Q: What is the target, and where does the binder sit on it?

A: It is the antibiotic synthesis protein MbtH from Burkholderiales. The site spans a strand and nearby helices and loops, mixing aromatic and aliphatic surface with several charges. All the structures and binding effects described here are computed predictions, with none measured.

Q: The target sequence is MSTSCFDRDDDTFIVLVNHEDQYSIWPHWKAVPAGWTAVPGASGDKKTVLAFVDAAWTDMRPLSLRRWMDEQAAASR

The starting antibody Fv is VH: EVQLVQSGAEVKKPGASVKVSCKASGYDFTGHQIHWVRQAPGQGLEWIGGIEPSDDDTKYRRKFQGRVTMTADTSTSTVYMELSSLRSEDTAVYYCTRVTFFFGPQYPDYWGQGTLVTVSS VL: DVQVTQSPSSLSASVGDRVTITCRSSQSLSYSSLGNYVSWYLHKPGKAPQLLIYGASNRASGVPDRFSGSGSGTDFTLTISSLQPEDFATYYCLQGSIMDFTFGQGTKVEIK

A model of the two together, with the target as the first chain:
Amino acid sequence: MSTSCFDRDDDTFIVLVNHEDQYSIWPHWKAVPAGWTAVPGASGDKKTVLAFVDAAWTDMRPLSLRRWMDEQAAASR
Amino acid sequence: EVQLVQSGAEVKKPGASVKVSCKASGYDFTGHQIHWVRQAPGQGLEWIGGIEPSDDDTKYRRKFQGRVTMTADTSTSTVYMELSSLRSEDTAVYYCTRVTFFFGPQYPDYWGQGTLVTVSS
Amino acid sequence: DVQVTQSPSSLSASVGDRVTITCRSSQSLSYSSLGNYVSWYLHKPGKAPQLLIYGASNRASGVPDRFSGSGSGTDFTLTISSLQPEDFATYYCLQGSIMDFTFGQGTKVEIK
Repeated sequence: MSTSCFDRDDDTFIVLVNHEDQYSIWPHWKAVPAGWTAVPGASGDKKTVLAFVDAAWTDMRPLSLRRWMDEQAAASR
Repeated sequence: EVQLVQSGAEVKKPGASVKVSCKASGYDFTGHQIHWVRQAPGQGLEWIGGIEPSDDDTKYRRKFQGRVTMTADTSTSTVYMELSSLRSEDTAVYYCTRVTFFFGPQYPDYWGQGTLVTVSS
Repeated sequence: DVQVTQSPSSLSASVGDRVTITCRSSQSLSYSSLGNYVSWYLHKPGKAPQLLIYGASNRASGVPDRFSGSGSGTDFTLTISSLQPEDFATYYCLQGSIMDFTFGQGTKVEIK
């Protein structure tokens, strides 16, 4: 079997977010891993949840890096 | 420190199988996928497939389907890739790599040292 | 299947040169407005590949600022602003969409 559980186009997925504002899609039946939280109201078929992530995740840099870079910019110039 | 340490070089005859190990340390083993990439002499990098260690969910590139099997042992934090029915064109350096957890824009972030598999005709 | 083609396949350059490598795919690789599906790797013989750029334009930790990435849609670019002796290597782009990863064929950067 070469098909992943993430390939089930007819399954229901949810969207997960972590403390670094990074996103993932996740099968609704699969246990949510530690460090991740389901985004309320973000569920549906694979296409729907991927569209949600595309709209929500506009900066792939981890939040901690973004904050560090903002602090460096404010401290210089 | 994230580390991926692979088993040593192998020499095989055509038609045999090879099993390469990849021991992970320095992170939550079940929190990331492990994928395998190879490079044959004079060729580019080629993705083979990947495994989710928490439930052994796997996906293989079509050309390897039926010849490759990936398994994980969470008690030893080790992934195995077995390639069967070896041919001379399977001679390559085989890398394991950790892929970022989030499923969507995935990318390898840490790599093993590589394992040379030589198939002599 | 997504096809990923790098250009050029090889180039000769001198220390200090600006080097530009392109990566084109048969399908759009943009996941968001920032180009989330493309990453860039440096590979030297006898060493593991090294991540340079993720999400088309973000430098990985420890990567010098002479490396930059850009692009969206089907066309992506890696630029080395001033080539250093340690930069002579083969460079790969990687298209990664859901469980369907494809490397470009590589661009070998050789000393002139």

Numbering runs sequentially along each chain, and residues without a VH or VL label are the target's. What does VL p.Asn36Arg, in CDR-L1, do?

A: It is a predicted gain. VL Asn36 has no steady contact, whereas arginine forms a salt bridge with Asp54, hydrogen-bonds to the backbones of Asp54 and Trp57, and rests against Met60. Its reach and positive charge probably both suit this patch. This design becomes the parent, the best so far, on which the next step builds.

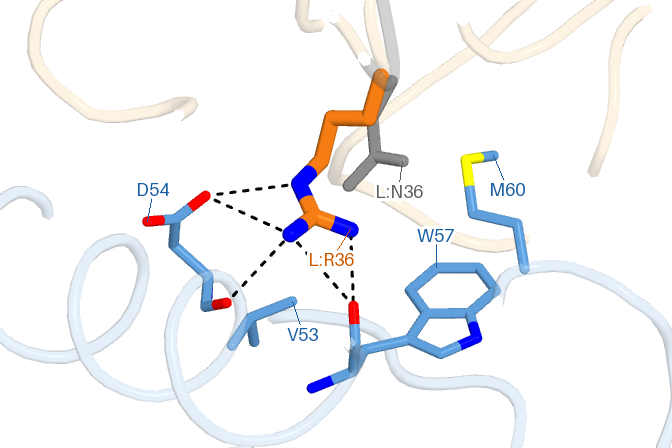
VL p.Asn36Arg, with the old side chain gray, the new one orange, and target Val53, Asp54, Trp57 and Met60 blue. Throughout, dashed lines are the polar contacts of just the one model drawn; the text counts only contacts that most of the models share.

Q: What about VH p.Gln33Phe, in CDR-H1?

A: This is expected to help, and it joins the parent. The glutamine has no lasting partner, while the new ring lies against Phe6, plausibly burying hydrophobic surface. Other contacts shift too: VH Glu52 gains a salt bridge with Lys30, and a backbone hydrogen bond to Ser24 passes to VH Phe101 from VH Phe103, which also loses its backbone bond with Ile25 and its contact with Trp26.

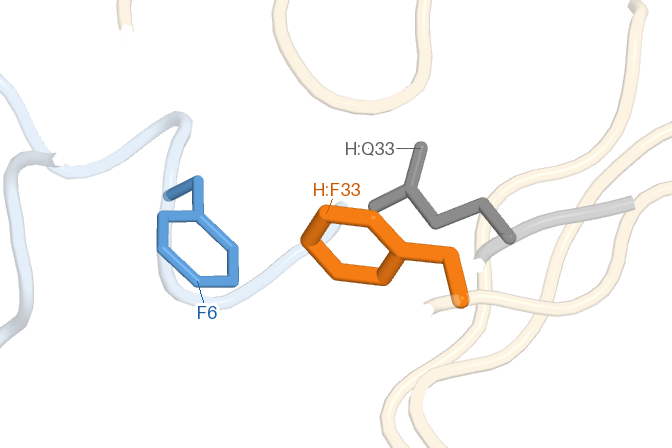
VH p.Gln33Phe beside target Phe6.

Q: And VH p.Gly104Ala, in CDR-H3?

A: By the model, it is less likely to bind, so glycine stays. Glycine makes no steady contact, and alanine only grazes Leu50, Val53 and Trp57. The loop may need glycine's backbone freedom more than an extra methyl group.

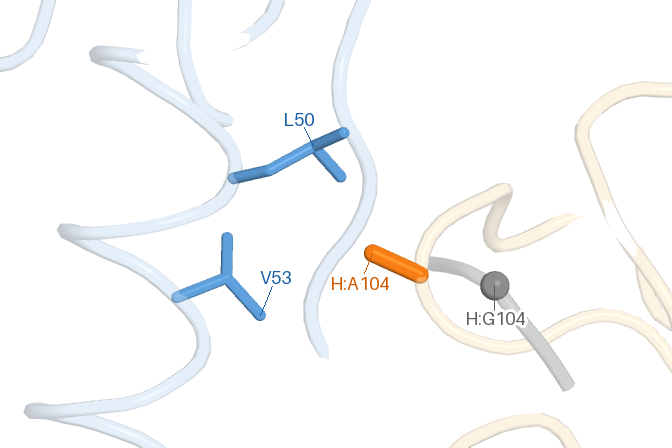
VH p.Gly104Ala with target Leu50 and Val53.

Q: How does VL p.Ile98Phe, in CDR-L3, fare?

A: It is a predicted loss and is dropped. Both side chains lean on Phe6 and Ile25, so the larger ring finds no new partner. Branched isoleucine may simply fit the space better.

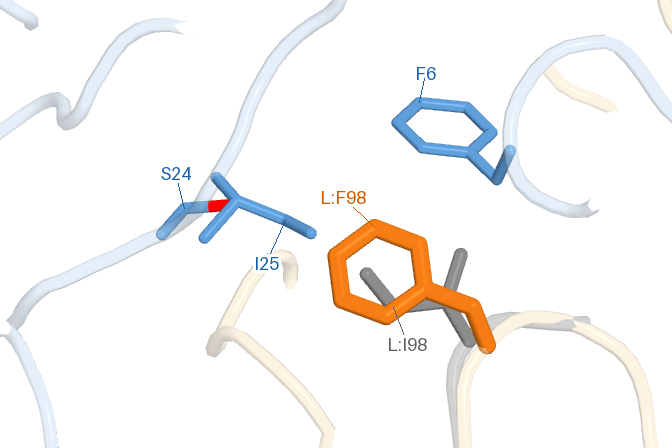
VL p.Ile98Phe with target Phe6, Ser24 and Ile25.

Q: What comes of VH p.Glu52Gln, in CDR-H2?

A: The mutation is expected to hurt, and the parent keeps glutamate. Its salt bridge with Lys30 becomes a hydrogen bond, and VL Arg36 slips off Met60. Since the two side chains are similar in size, the missing charge is the likely cause.

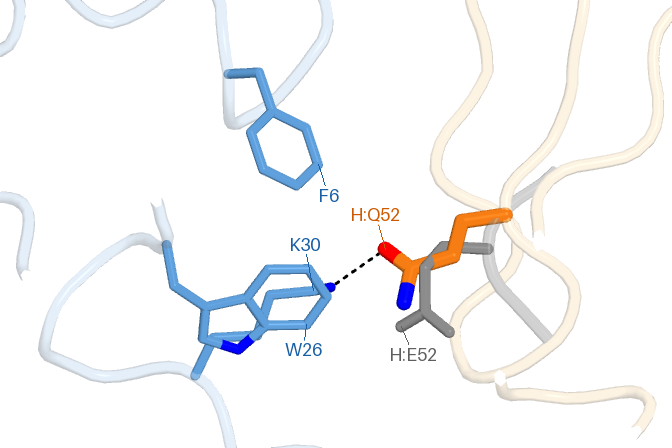
VH p.Glu52Gln with target Phe6, Trp26 and Lys30.

Q: And VH p.Pro105Glu, in CDR-H3?

A: The predicted loss is large, so proline remains. It sits against Met60 in the parent, but the variant cannot be placed on the target with confidence, leaving its contacts unknown. Losing a rigid ring that shapes the loop could be responsible.

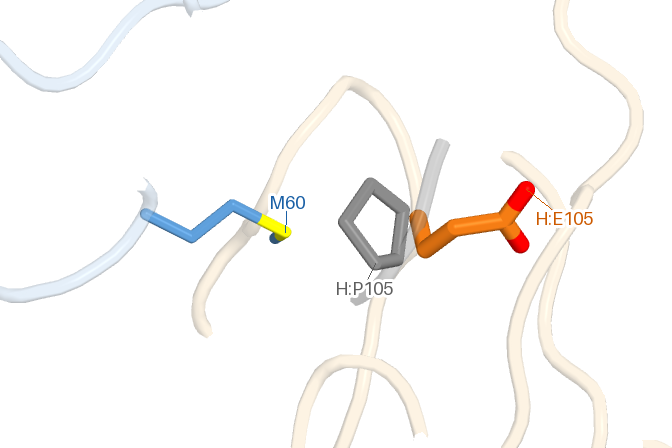
VH p.Pro105Glu laid onto the parent's pose, with target Met60.

Q: What does VH p.Asp57Glu do in CDR-H2?

A: The design is far less likely to bind, by the model, and is set aside. Both acids hydrogen-bond to Ser4 and the Cys5 backbone, but only aspartate also nestles against those residues. VH Glu52 loses its packing with Lys30 as well. One extra methylene seems to spoil a close fit, even with the charge preserved.

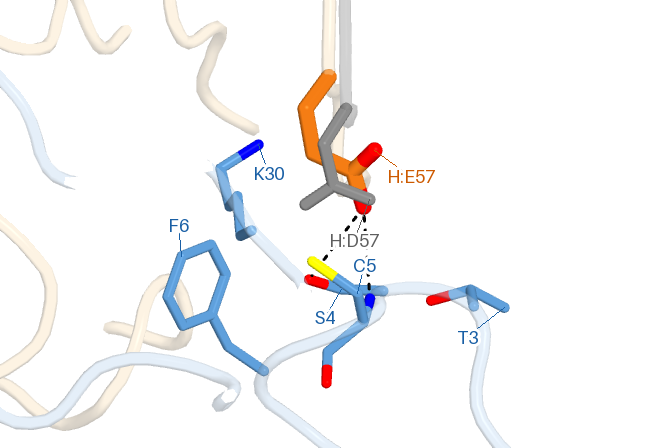
VH p.Asp57Glu with target Thr3, Ser4, Cys5, Phe6 and Lys30.

Q: What about the neighbouring VH p.Thr58Gln?

A: This step is expected to hurt and is not kept. Threonine brushes Ser2, Thr3 and Ser4, and glutamine only the latter two. VH Glu52 again loses packing with Lys30, but these small differences do not clearly explain the result.

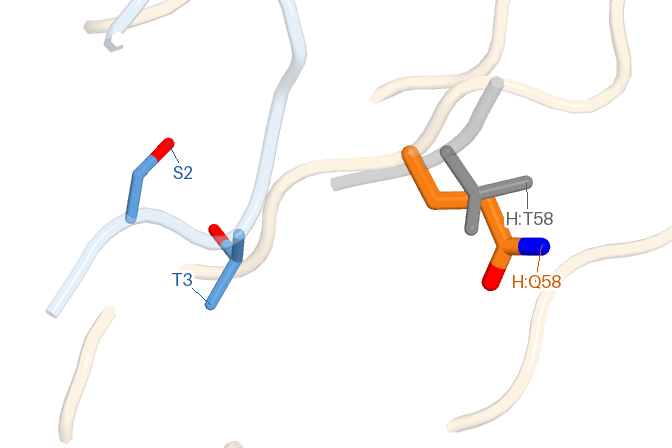
VH p.Thr58Gln with target Ser2 and Thr3.

Q: How does VH p.Phe102Ile, in CDR-H3, compare?

A: Predicted binding is about unchanged, and the parent retains phenylalanine. Isoleucine meets the same Gln22, Trp36 and Trp57, suggesting that hydrophobic bulk serves here without an aromatic ring.

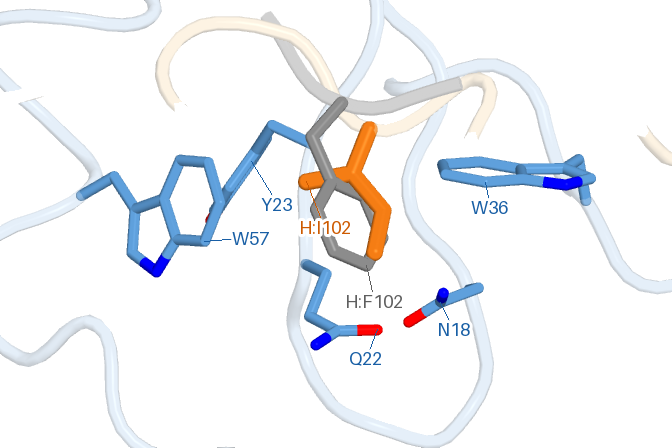
VH p.Phe102Ile with target Asn18, Gln22, Tyr23, Trp36 and Trp57.

Q: Back in CDR-L1, what about VL p.Arg36Lys?

A: That is a predicted loss, so arginine stays. In this parent's model, arginine's only steady contact is Met60, while lysine keeps it and adds a salt bridge with Asp54. The contacts therefore do not explain the loss. Arginine's hydrogen bonds to the target backbone, which come and go between models, may matter.

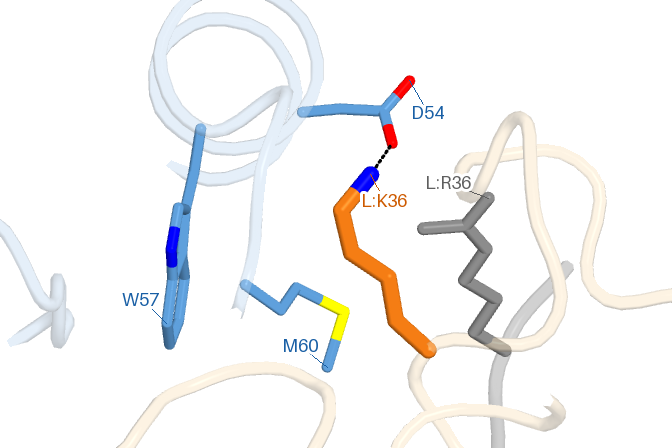
VL p.Arg36Lys with target Asp54, Trp57 and Met60.

Q: And VH p.Ser54Glu, in CDR-H2?

A: The model makes it less likely to bind, and it is discarded. Serine lightly touches Lys30, whereas glutamate finds no steady partner. With VH Glu52 and VH Asp55 already serving that lysine, another acid may only crowd like charges together.

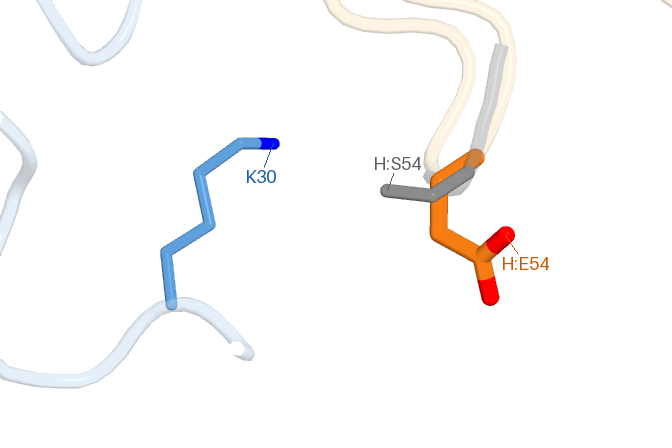
VH p.Ser54Glu with target Lys30.

Q: What happens with VH p.Phe103Gly, in CDR-H3?

A: It is more likely to bind, by the model, and becomes the parent. Phenylalanine lies against Ser24, Ile25, Leu50 and Val53. Glycine gives all that up and keeps only the backbone-to-backbone hydrogen bond with Tyr23, so the contacts alone do not account for the gain. Perhaps glycine lets the loop meet the target strand with less strain.

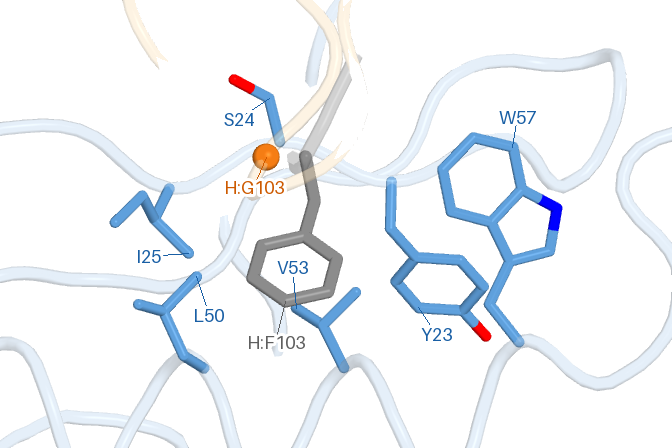
VH p.Phe103Gly with target Tyr23, Ser24, Ile25, Leu50, Val53 and Trp57.

Q: And VH p.Phe101Trp, in the same loop?

A: It is expected to hurt badly and is rejected. Phenylalanine sits among Trp26, Pro33 and Trp36, with its backbone bonded to Ser24. Tryptophan instead contacts Gln22, Trp36 and Trp57 and bonds to the Tyr23 backbone. Meanwhile, VH Phe102 loses Trp36, and VL Ser32 loses its hydrogen bond to Asp54. The bigger ring apparently cannot fit the original niche and intrudes on its neighbour's.

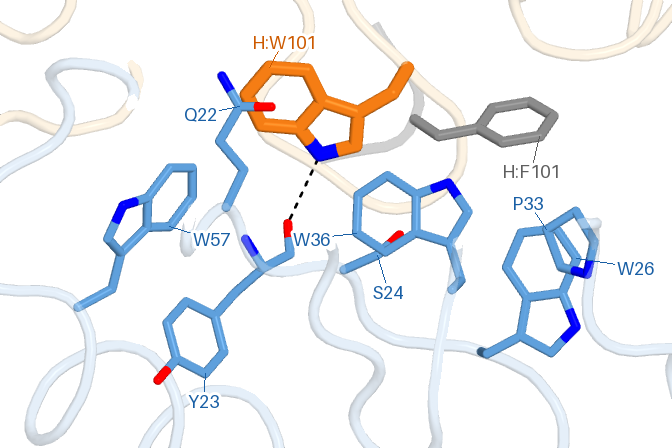
VH p.Phe101Trp with target Gln22, Tyr23, Ser24, Trp26, Pro33, Trp36 and Trp57.

Q: What does VH p.Phe102Ala do?

A: It brings a predicted loss, leaving the parent as it is. Packing against Gln22, Trp36 and Trp57 disappears, and alanine scarcely reaches Ser24. Together with the tolerated isoleucine, this suggests that the position needs a sizeable nonpolar side chain.

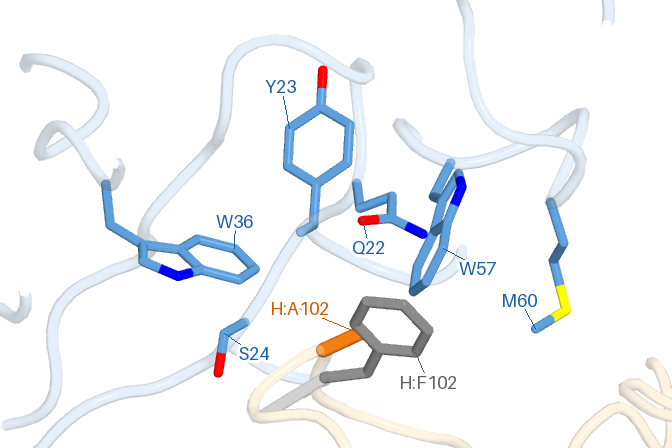
VH p.Phe102Ala with target Gln22, Ser24, Trp36 and Trp57.

Q: And VH p.Pro105Leu?

A: The design is much less likely to bind, by the model, and is not carried forward. Leucine keeps Met60 and even adds Trp57, so lost contact is no explanation. Because a charged and a nonpolar replacement both fare so poorly, proline's hold on the loop's shape is the likelier reason.

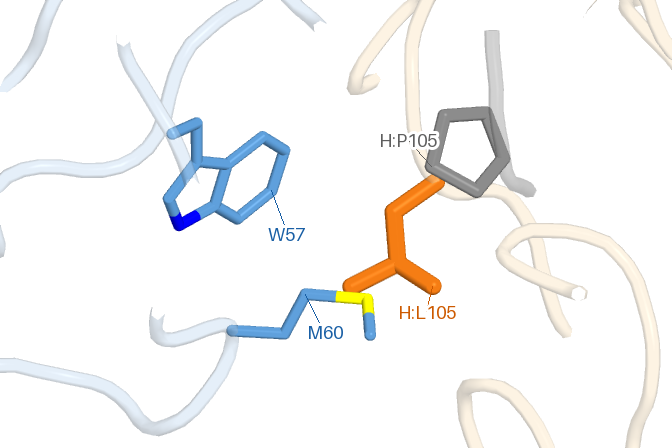
VH p.Pro105Leu with target Trp57 and Met60.

Q: Which design comes out best overall?

A: It combines VH p.Gln33Phe/p.Phe103Gly with VL p.Asn36Arg. It shows a large predicted gain over the start, and its interface is modelled with confidence.

Its sequence is VH: EVQLVQSGAEVKKPGASVKVSCKASGYDFTGHFIHWVRQAPGQGLEWIGGIEPSDDDTKYRRKFQGRVTMTADTSTSTVYMELSSLRSEDTAVYYCTRVTFFGGPQYPDYWGQGTLVTVSS VL: DVQVTQSPSSLSASVGDRVTITCRSSQSLSYSSLGRYVSWYLHKPGKAPQLLIYGASNRASGVPDRFSGSGSGTDFTLTISSLQPEDFATYYCLQGSIMDFTFGQGTKVEIK

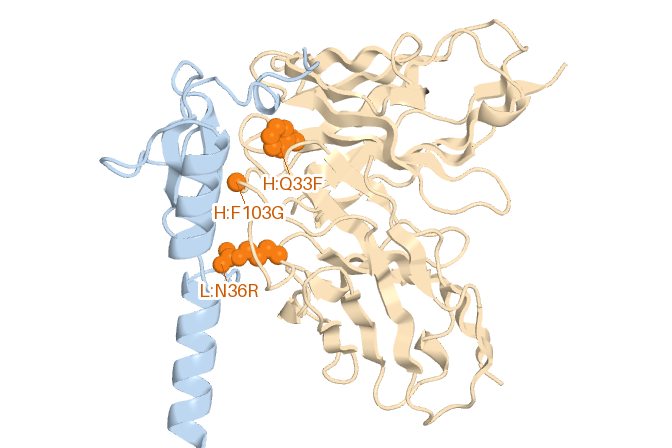
The whole final complex, with the target pale blue, the binder pale orange, and side chains that differ from the start as orange spheres.

Q: What does this target want from a binder?

A: The predictions favor well-fitted hydrophobic contacts: VH Phe101 against Trp26, Pro33 and Trp36, phenylalanine or isoleucine at VH 102 against Trp36 and Trp57, and VH Phe33 with VL Ile98 around Phe6. In CDR-H3 they also favor VH Gly103, VH Gly104 and VH Pro105, probably for the backbone shape these allow.

Among polar contacts, they favor VH Glu52 and VH Asp55 at Lys30, the short VH Asp57 at Ser4 and Cys5, and VL Arg36 at Asp54 and Met60. VH Lys59 pairs with Asp7, although neither it nor VH Asp55 is tested by mutation.

They argue against larger rings at VH 101 or VL 98, a tiny side chain at VH 102, and replacing VH Gly104 or VH Pro105. In CDR-H2, neutralizing VH Glu52, adding an acid at VH 54, and lengthening VH Asp57 or VH Thr58 are all expected to hurt.